# Shaping a helical minibinder to a MarR family regulator

An arginine in a loop of the target lay among several acidic side chains of the starting binder, marking one side of a largely helical site. The target was a DNA-binding MarR family transcriptional regulator from Corynebacterium, and the binder was a 77-residue miniprotein with three helices. All structures were modeled, so every effect on binding should be read as a prediction.

Target sequence: MAQNSQKSSVEKNEPHTPDELARAIRPFLTKLYVAYFRISQTSDITGPQLSILERLNAAGPMRISQLAQEEGIRMPTASNTLHQLEERNLVARVRDEQDRRGVTVELTDFGREELERVANERTKYVAEMLSTIDPELLSSRERTQGVVDILGALAESYATDNVVS

Starting binder sequence: SIEEEVEKYADELAEKLLELIENEEFEALKELVKEQKDYVQDQMEKYPVNSEVYLLYEAALSAIHFASIYLPLFSPQ

This is the structural model for those sequences.
Amino acid sequence: MAQNSQKSSVEKNEPHTPDELARAIRPFLTKLYVAYFRISQTSDITGPQLSILERLNAAGPMRISQLAQEEGIRMPTASNTLHQLEERNLVARVRDEQDRRGVTVELTDFGREELERVANERTKYVAEMLSTIDPELLSSRERTQGVVDILGALAESYATDNVVS
Amino acid sequence: SIEEEVEKYADELAEKLLELIENEEFEALKELVKEQKDYVQDQMEKYPVNSEVYLLYEAALSAIHFASIYLPLFSPQ
Repeated sequence: MAQNSQKSSVEKNEPHTPDELARAIRPFLTKLYVAYFRISQTSDITGPQLSILERLNAAGPMRISQLAQEEGIRMPTASNTLHQLEERNLVARVRDEQDRRGVTVELTDFGREELERVANERTKYVAEMLSTIDPELLSSRERTQGVVDILGALAESYATDNVVS
Repeated sequence: SIEEEVEKYADELAEKLLELIENEEFEALKELVKEQKDYVQDQMEKYPVNSEVYLLYEAALSAIHFASIYLPLFSPQ
């Protein structure tokens, strides 16, 4: 199994500090970000459009002003993006019987179907990439579950913070 | 063409954002995100919503959005 020569040439089998782990993984996060960006460029649903659809899916119907604030974009930008989505029947305006001055938008059934299609396409892409790496890296369910747990915890920590001051 | 020029701009912006992230130049990254987010939205207001140019600027805005999500992960505030 592991030998002294391996320990003498690498870390002394101590757990990574957060700084050490961050330094080790940050370059790979950048590469994965670029890969994700390139996939989104080939999609018929753009990154900003997808972000709005996912937010509506998670939170339900929202006012345009609320969407603009949460997406960190100007009202005209949000309105134009929602117009694009409405033209494709991905969202619909909701009539507010009590407040006709506010415009509320919701995800349509077709919009939900399209979100699932995009998610499935990205899952297939990631699965294809995983099929090309050394199979021994994937041979332990405990190891791969550890990756899922760490990434999930990080994502949960930052799920709603997307505004730059 | 204008489309080719905007596409080149968007690609170069994405590369610069990634460079700043990799080099941990977080103050410069914050400034670039703020500046370019305003610029891109100004440009988008000048073009028809369904035009190719508008969509290319929207792709640039997406890169800016992702960089702004990255900032809280690696910056003390």

Each design was made from, and compared with, the best one so far, called the parent. All substitutions were in the binder.

## The end of helix 3 and the target's arginine loop

The first design carried P72V, replacing a helix 3 proline that packed on target Y158. Under this substitution, predicted binding was better, and the design became the parent. The valine made no steady target contact, but binder L18 now reached target R38 and binder H65 reached target P48. Proline lacks the backbone NH used in helical hydrogen bonding, so its removal may have let the helix settle differently.

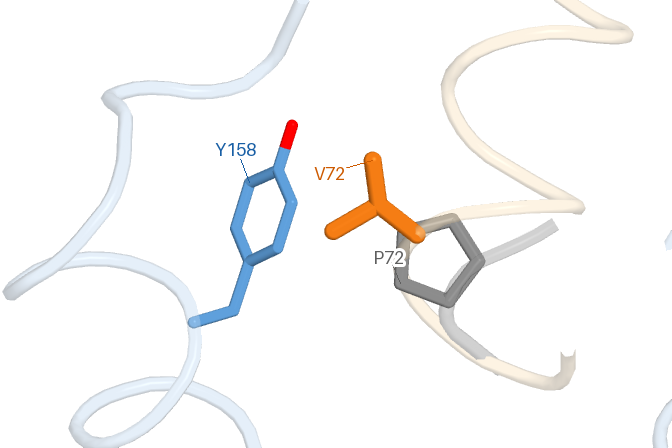
P72V near target Y158, with the old binder laid onto the new pose, the old side chain in gray, the new one in orange and the target in blue. Throughout, dashed lines are the polar contacts of just the one model drawn; a bond that most other predictions lack is treated as absent in the text.

The next design combined E24M, L73M and F74L. Binder E24 formed a salt bridge with target R26, while L73 and F74 rested on target Y158 and L29, respectively. When these substitutions entered the parent, predicted binding was weakened. M73 and L74 kept the same partners, but M24 only grazed the arginine, and binder N50 lost its hydrogen bond to target E87. The missing salt bridge was a plausible cause, although this design could not separate the three changes.

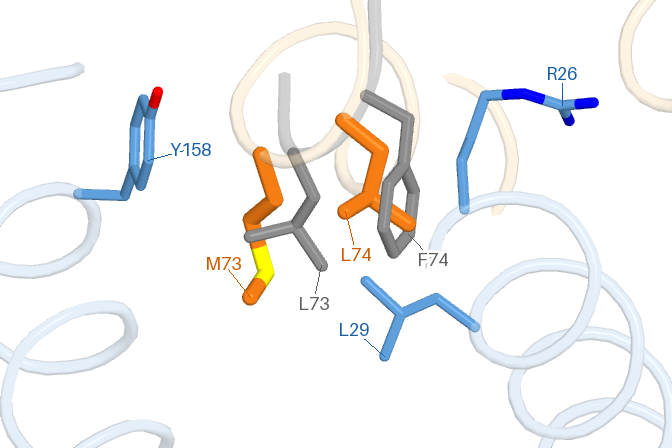
F74L and L73M with target R26, L29 and Y158.

Q41H replaced a helix 2 glutamine that lay against target I73 and R74 and hydrogen-bonded to the R74 backbone and to T77. The computed result was much weaker binding, with no reliable pose. A flexible glutamine can donate and accept hydrogen bonds at its tip, and the shorter, rigid histidine probably could not reproduce that geometry.

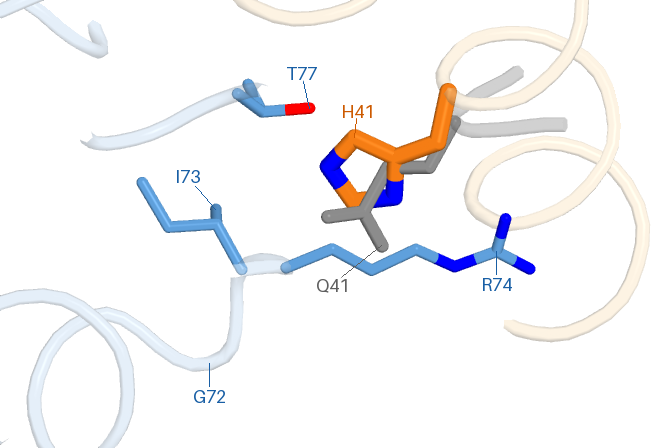
Q41H with target G72, I73, R74 and T77.

F74W enlarged the binder ring resting on target L29. Under this substitution, modeled binding was worse. The tryptophan still touched L29, and binder Y70 gained a backbone hydrogen bond with target Y33, so the contacts did not explain the decline.

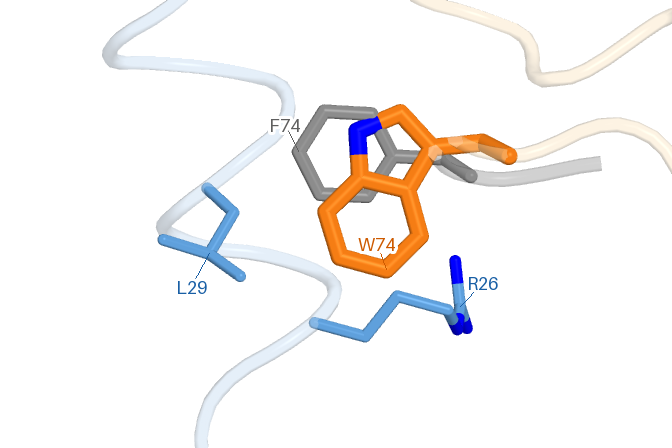
F74W with target R26 and L29.

## The target helix from R26 to R38

L18W altered a helix 1 leucine that packed against target V34, F37 and R38. When it was introduced, predicted binding was greatly weakened. The tryptophan retained only F37. The salt bridge from binder E15 to target R38 also disappeared, as did the backbone hydrogen bond between binder D38 and target R74. The bulky indole probably fitted poorly enough to disturb distant contacts.

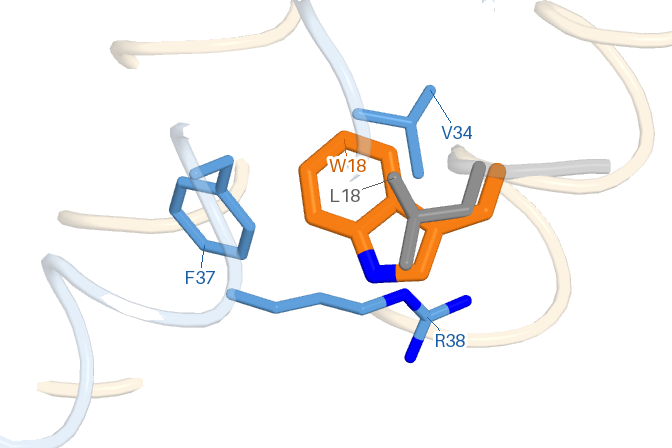
L18W with target V34, F37 and R38.

I21K replaced an isoleucine that only brushed target T30 and V34. The calculation gave far weaker binding and no dependable placement of the binder. Light contact evidently did not make the position free to vary: lysine may have brought a charge into a sheltered, nonpolar space.

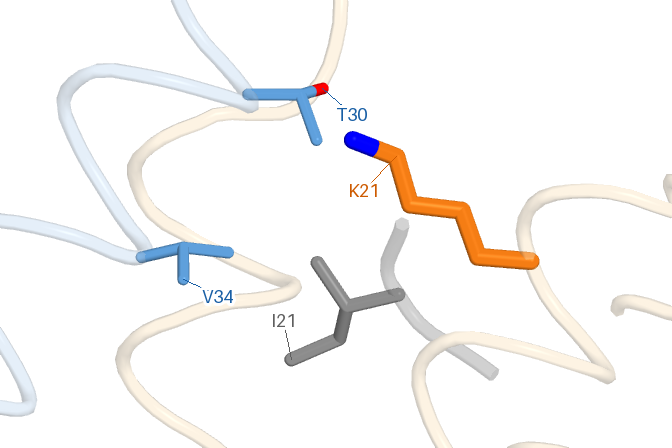
I21K laid onto the parent's pose, with target T30 and V34.

E24M was then tested alone, changing the loop glutamate paired with target R26. Under E24M, predicted binding was worse. Methionine hardly reached the arginine, and a new backbone hydrogen bond between binder Y70 and target Y33 did not compensate. The charge pair therefore appeared useful, and its loss could have contributed to the earlier triple substitution's result.

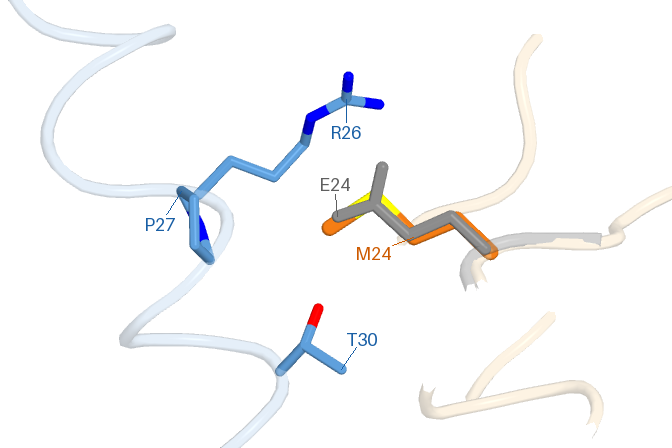
E24M with target R26, P27 and T30.

Y70W exchanged a helix 3 tyrosine that packed on target T30 and Y33 and hydrogen-bonded to T30. With tryptophan in its place, modeled binding was weakened. The packing remained, but the hydrogen bond was gone. Either that loss or the larger ring could have been responsible.

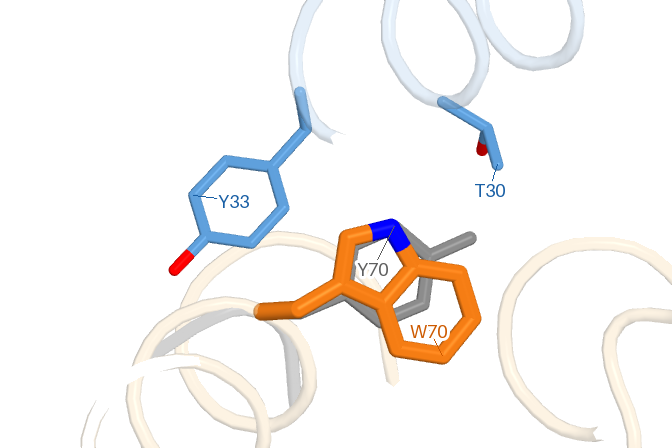
Y70W with target T30 and Y33.

## The surface around target R74 and Q84

One design joined E45F, L55F and I69L. Binder E45 formed a salt bridge with target R74 and touched P76, L55 lay lightly against target Q84, and I69 packed on target Y33. Computed binding was much weaker, and the complex had no trustworthy pose. Trading a charge partner of R74 for a nonpolar ring may have been costly, but no substitution was isolated.

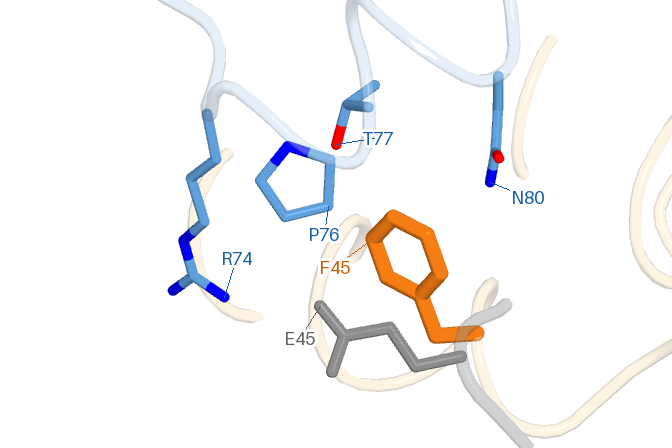
E45F with target R74, P76, T77 and N80.

Another combined D38Y, E58N and S62V. Binder D38 held target R74 through a salt bridge and a backbone hydrogen bond, and E58 hydrogen-bonded to target Q84. Binder S62 packed on target P48 and hydrogen-bonded to the G47 backbone. Under these substitutions, predicted binding was far worse, again without a well-defined pose. Removing a charge, shortening a polar side chain and replacing a hydroxyl could each have contributed.

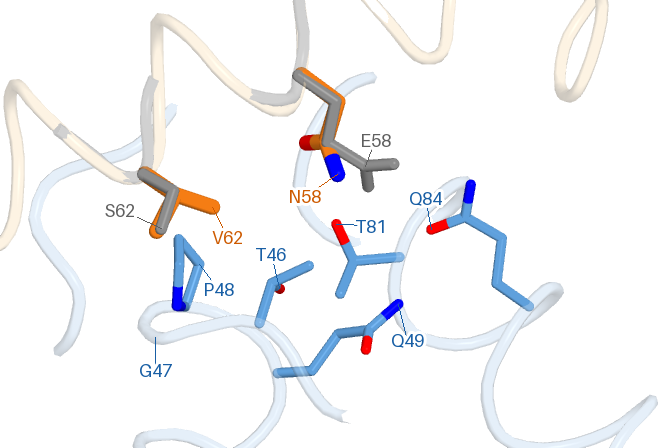
S62V and E58N laid onto the parent's pose, with target T46, G47, P48, Q49, T81 and Q84.

## The patch around target Y33 and F37

L18I, I69E and Y70F were made together. Binder L18 lay on target V34, F37 and R38, while I69 and Y70 both touched target Y33, and Y70 also packed on and hydrogen-bonded to T30. When the three were introduced, predicted binding was improved, giving a new parent.

Binder I18 kept the leucine's partners, and E69 only skimmed target Y33 and S51. F70 preserved the ring packing and made a backbone hydrogen bond with Y33, while binder E24 took up hydrogen bonding to target T30. No single substitution could be credited. The tyrosine hydroxyl was dispensable here, however, suggesting that bulk had been part of the trouble with Y70W.

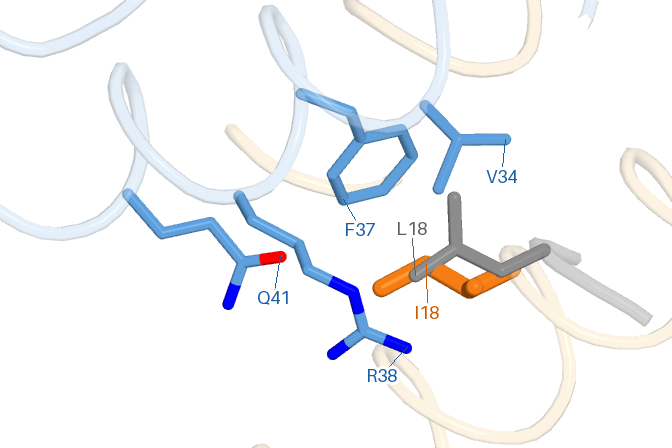
L18I with target V34, F37, R38 and Q41.

F66Y added a hydroxyl to a binder ring that sat among target Y36, F37, S40 and G47, with a backbone hydrogen bond to Y33. Tighter binding was computed, and this design became the parent. Tyrosine kept the same contacts. Elsewhere, binder Q41, Y54 and E58 gained packing on target T77, N80 and T46, respectively, while binder S62 left target P48. The hydroxyl had no evident bonding partner, so the benefit may have come from a small adjustment in fit.

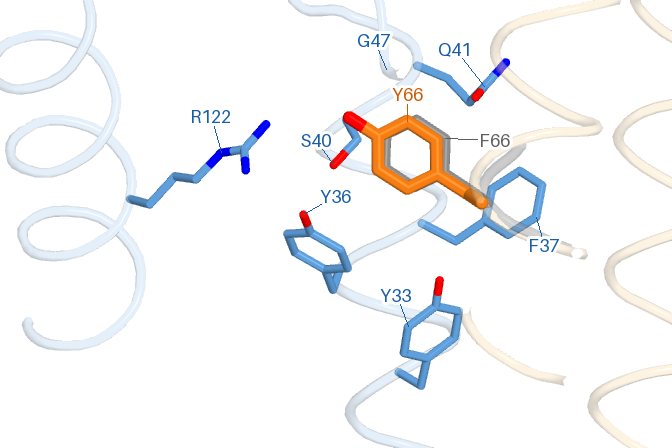
F66Y with target Y33, Y36, F37, S40, Q41, G47 and R122.

I21V, E24K and A63L were then combined. In this parent, binder I21 packed on target V34 and F37, E24 engaged target R26 and T30, and A63 touched target F37. Under these substitutions, modeled binding was far worse.

The smaller V21 only brushed target T30 and Y33, and K24 placed a positive charge beside target R26. Binder L63 reached target Q41 as well as F37, but binder D38 lost its backbone hydrogen bond to target R74. Repulsion and poorer packing were both plausible causes, though their shares were unknown.

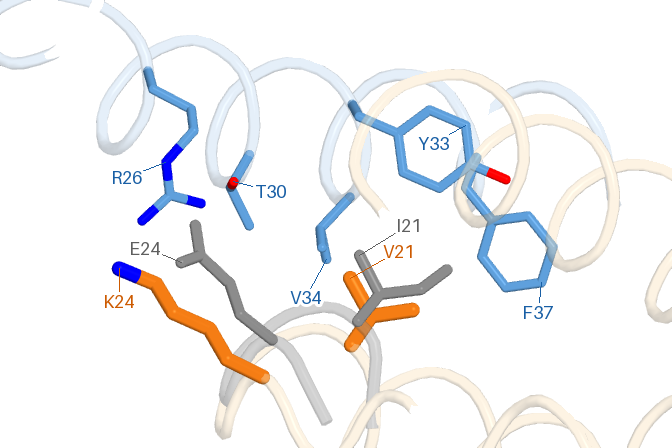
I21V and E24K with target R26, T30, Y33, V34 and F37.

A67E replaced a helix 3 alanine in faint contact with target F37. When it was introduced into the parent, predicted binding was sharply weakened, and no convincing pose emerged. There was probably neither room nor enough water for a carboxylate beside that ring.

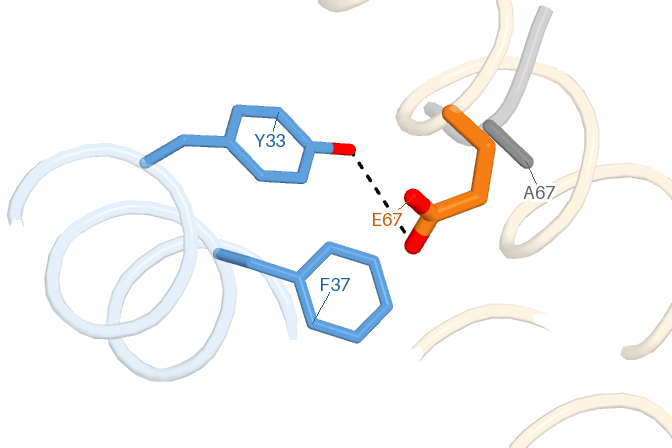
A67E with target Y33 and F37.

I21Y put an aromatic ring in place of the isoleucine lying on target V34 and F37. The computed outcome was much weaker binding. The pose shifted: binder Y21 met target R26, binder I18 left target V34 and F37 for T30, and the salt bridge from binder E15 to target R38 broke. Taken with the lysine and valine designs, this suggested that position 21 needed a nonpolar side chain close to isoleucine in size.

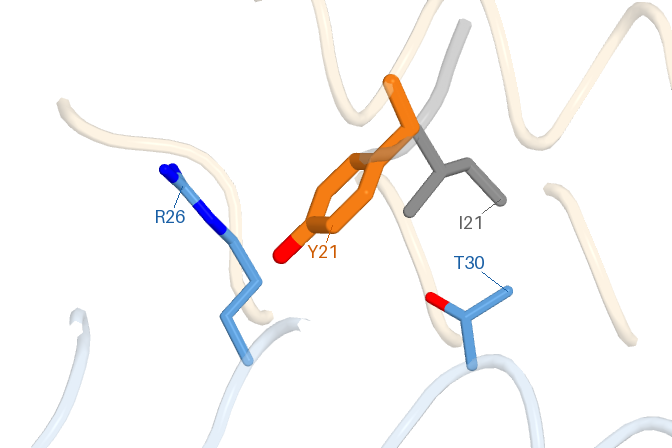
I21Y with target R26 and T30, the old binder laid onto the new pose.

## The interface as a whole

The best design carried P72V, L18I, I69E, Y70F and F66Y. Its predicted binding was far better than that of the starting binder, and its interface was modeled with confidence.

Final binder sequence: SIEEEVEKYADELAEKLIELIENEEFEALKELVKEQKDYVQDQMEKYPVNSEVYLLYEAALSAIHYASEFLVLFSPQ

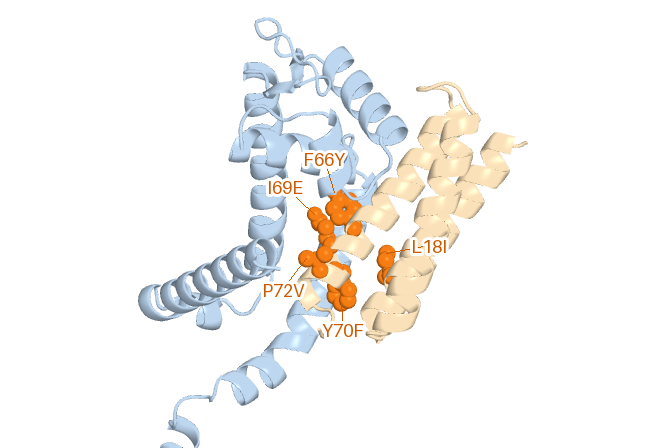
The final complex, with the target in pale blue, the binder in pale orange and the substituted side chains as orange spheres.

The predictions favored a closely fitted nonpolar patch over target Y33, V34 and F37. On the binder, this meant medium aliphatic side chains at 18 and 21, alanine at 67, tyrosine at 66 and a single aromatic ring at 70. Phenylalanine at 74 covered target L29, and valine was preferred to proline at 72.

Around that patch, the favored designs met the target's arginines with acids: binder E24 for R26, E15 for R38, and D38, D42 and E45 for R74. Binder Q41 supplied hydrogen bonds to the target's R74 backbone and T77. Of these polar positions, only 24 and 41 were tested individually. The predictions argued against tryptophan at 18, 70 or 74, tyrosine at 21, charge at 21 or 67, histidine at 41 and loss of the acid at 24.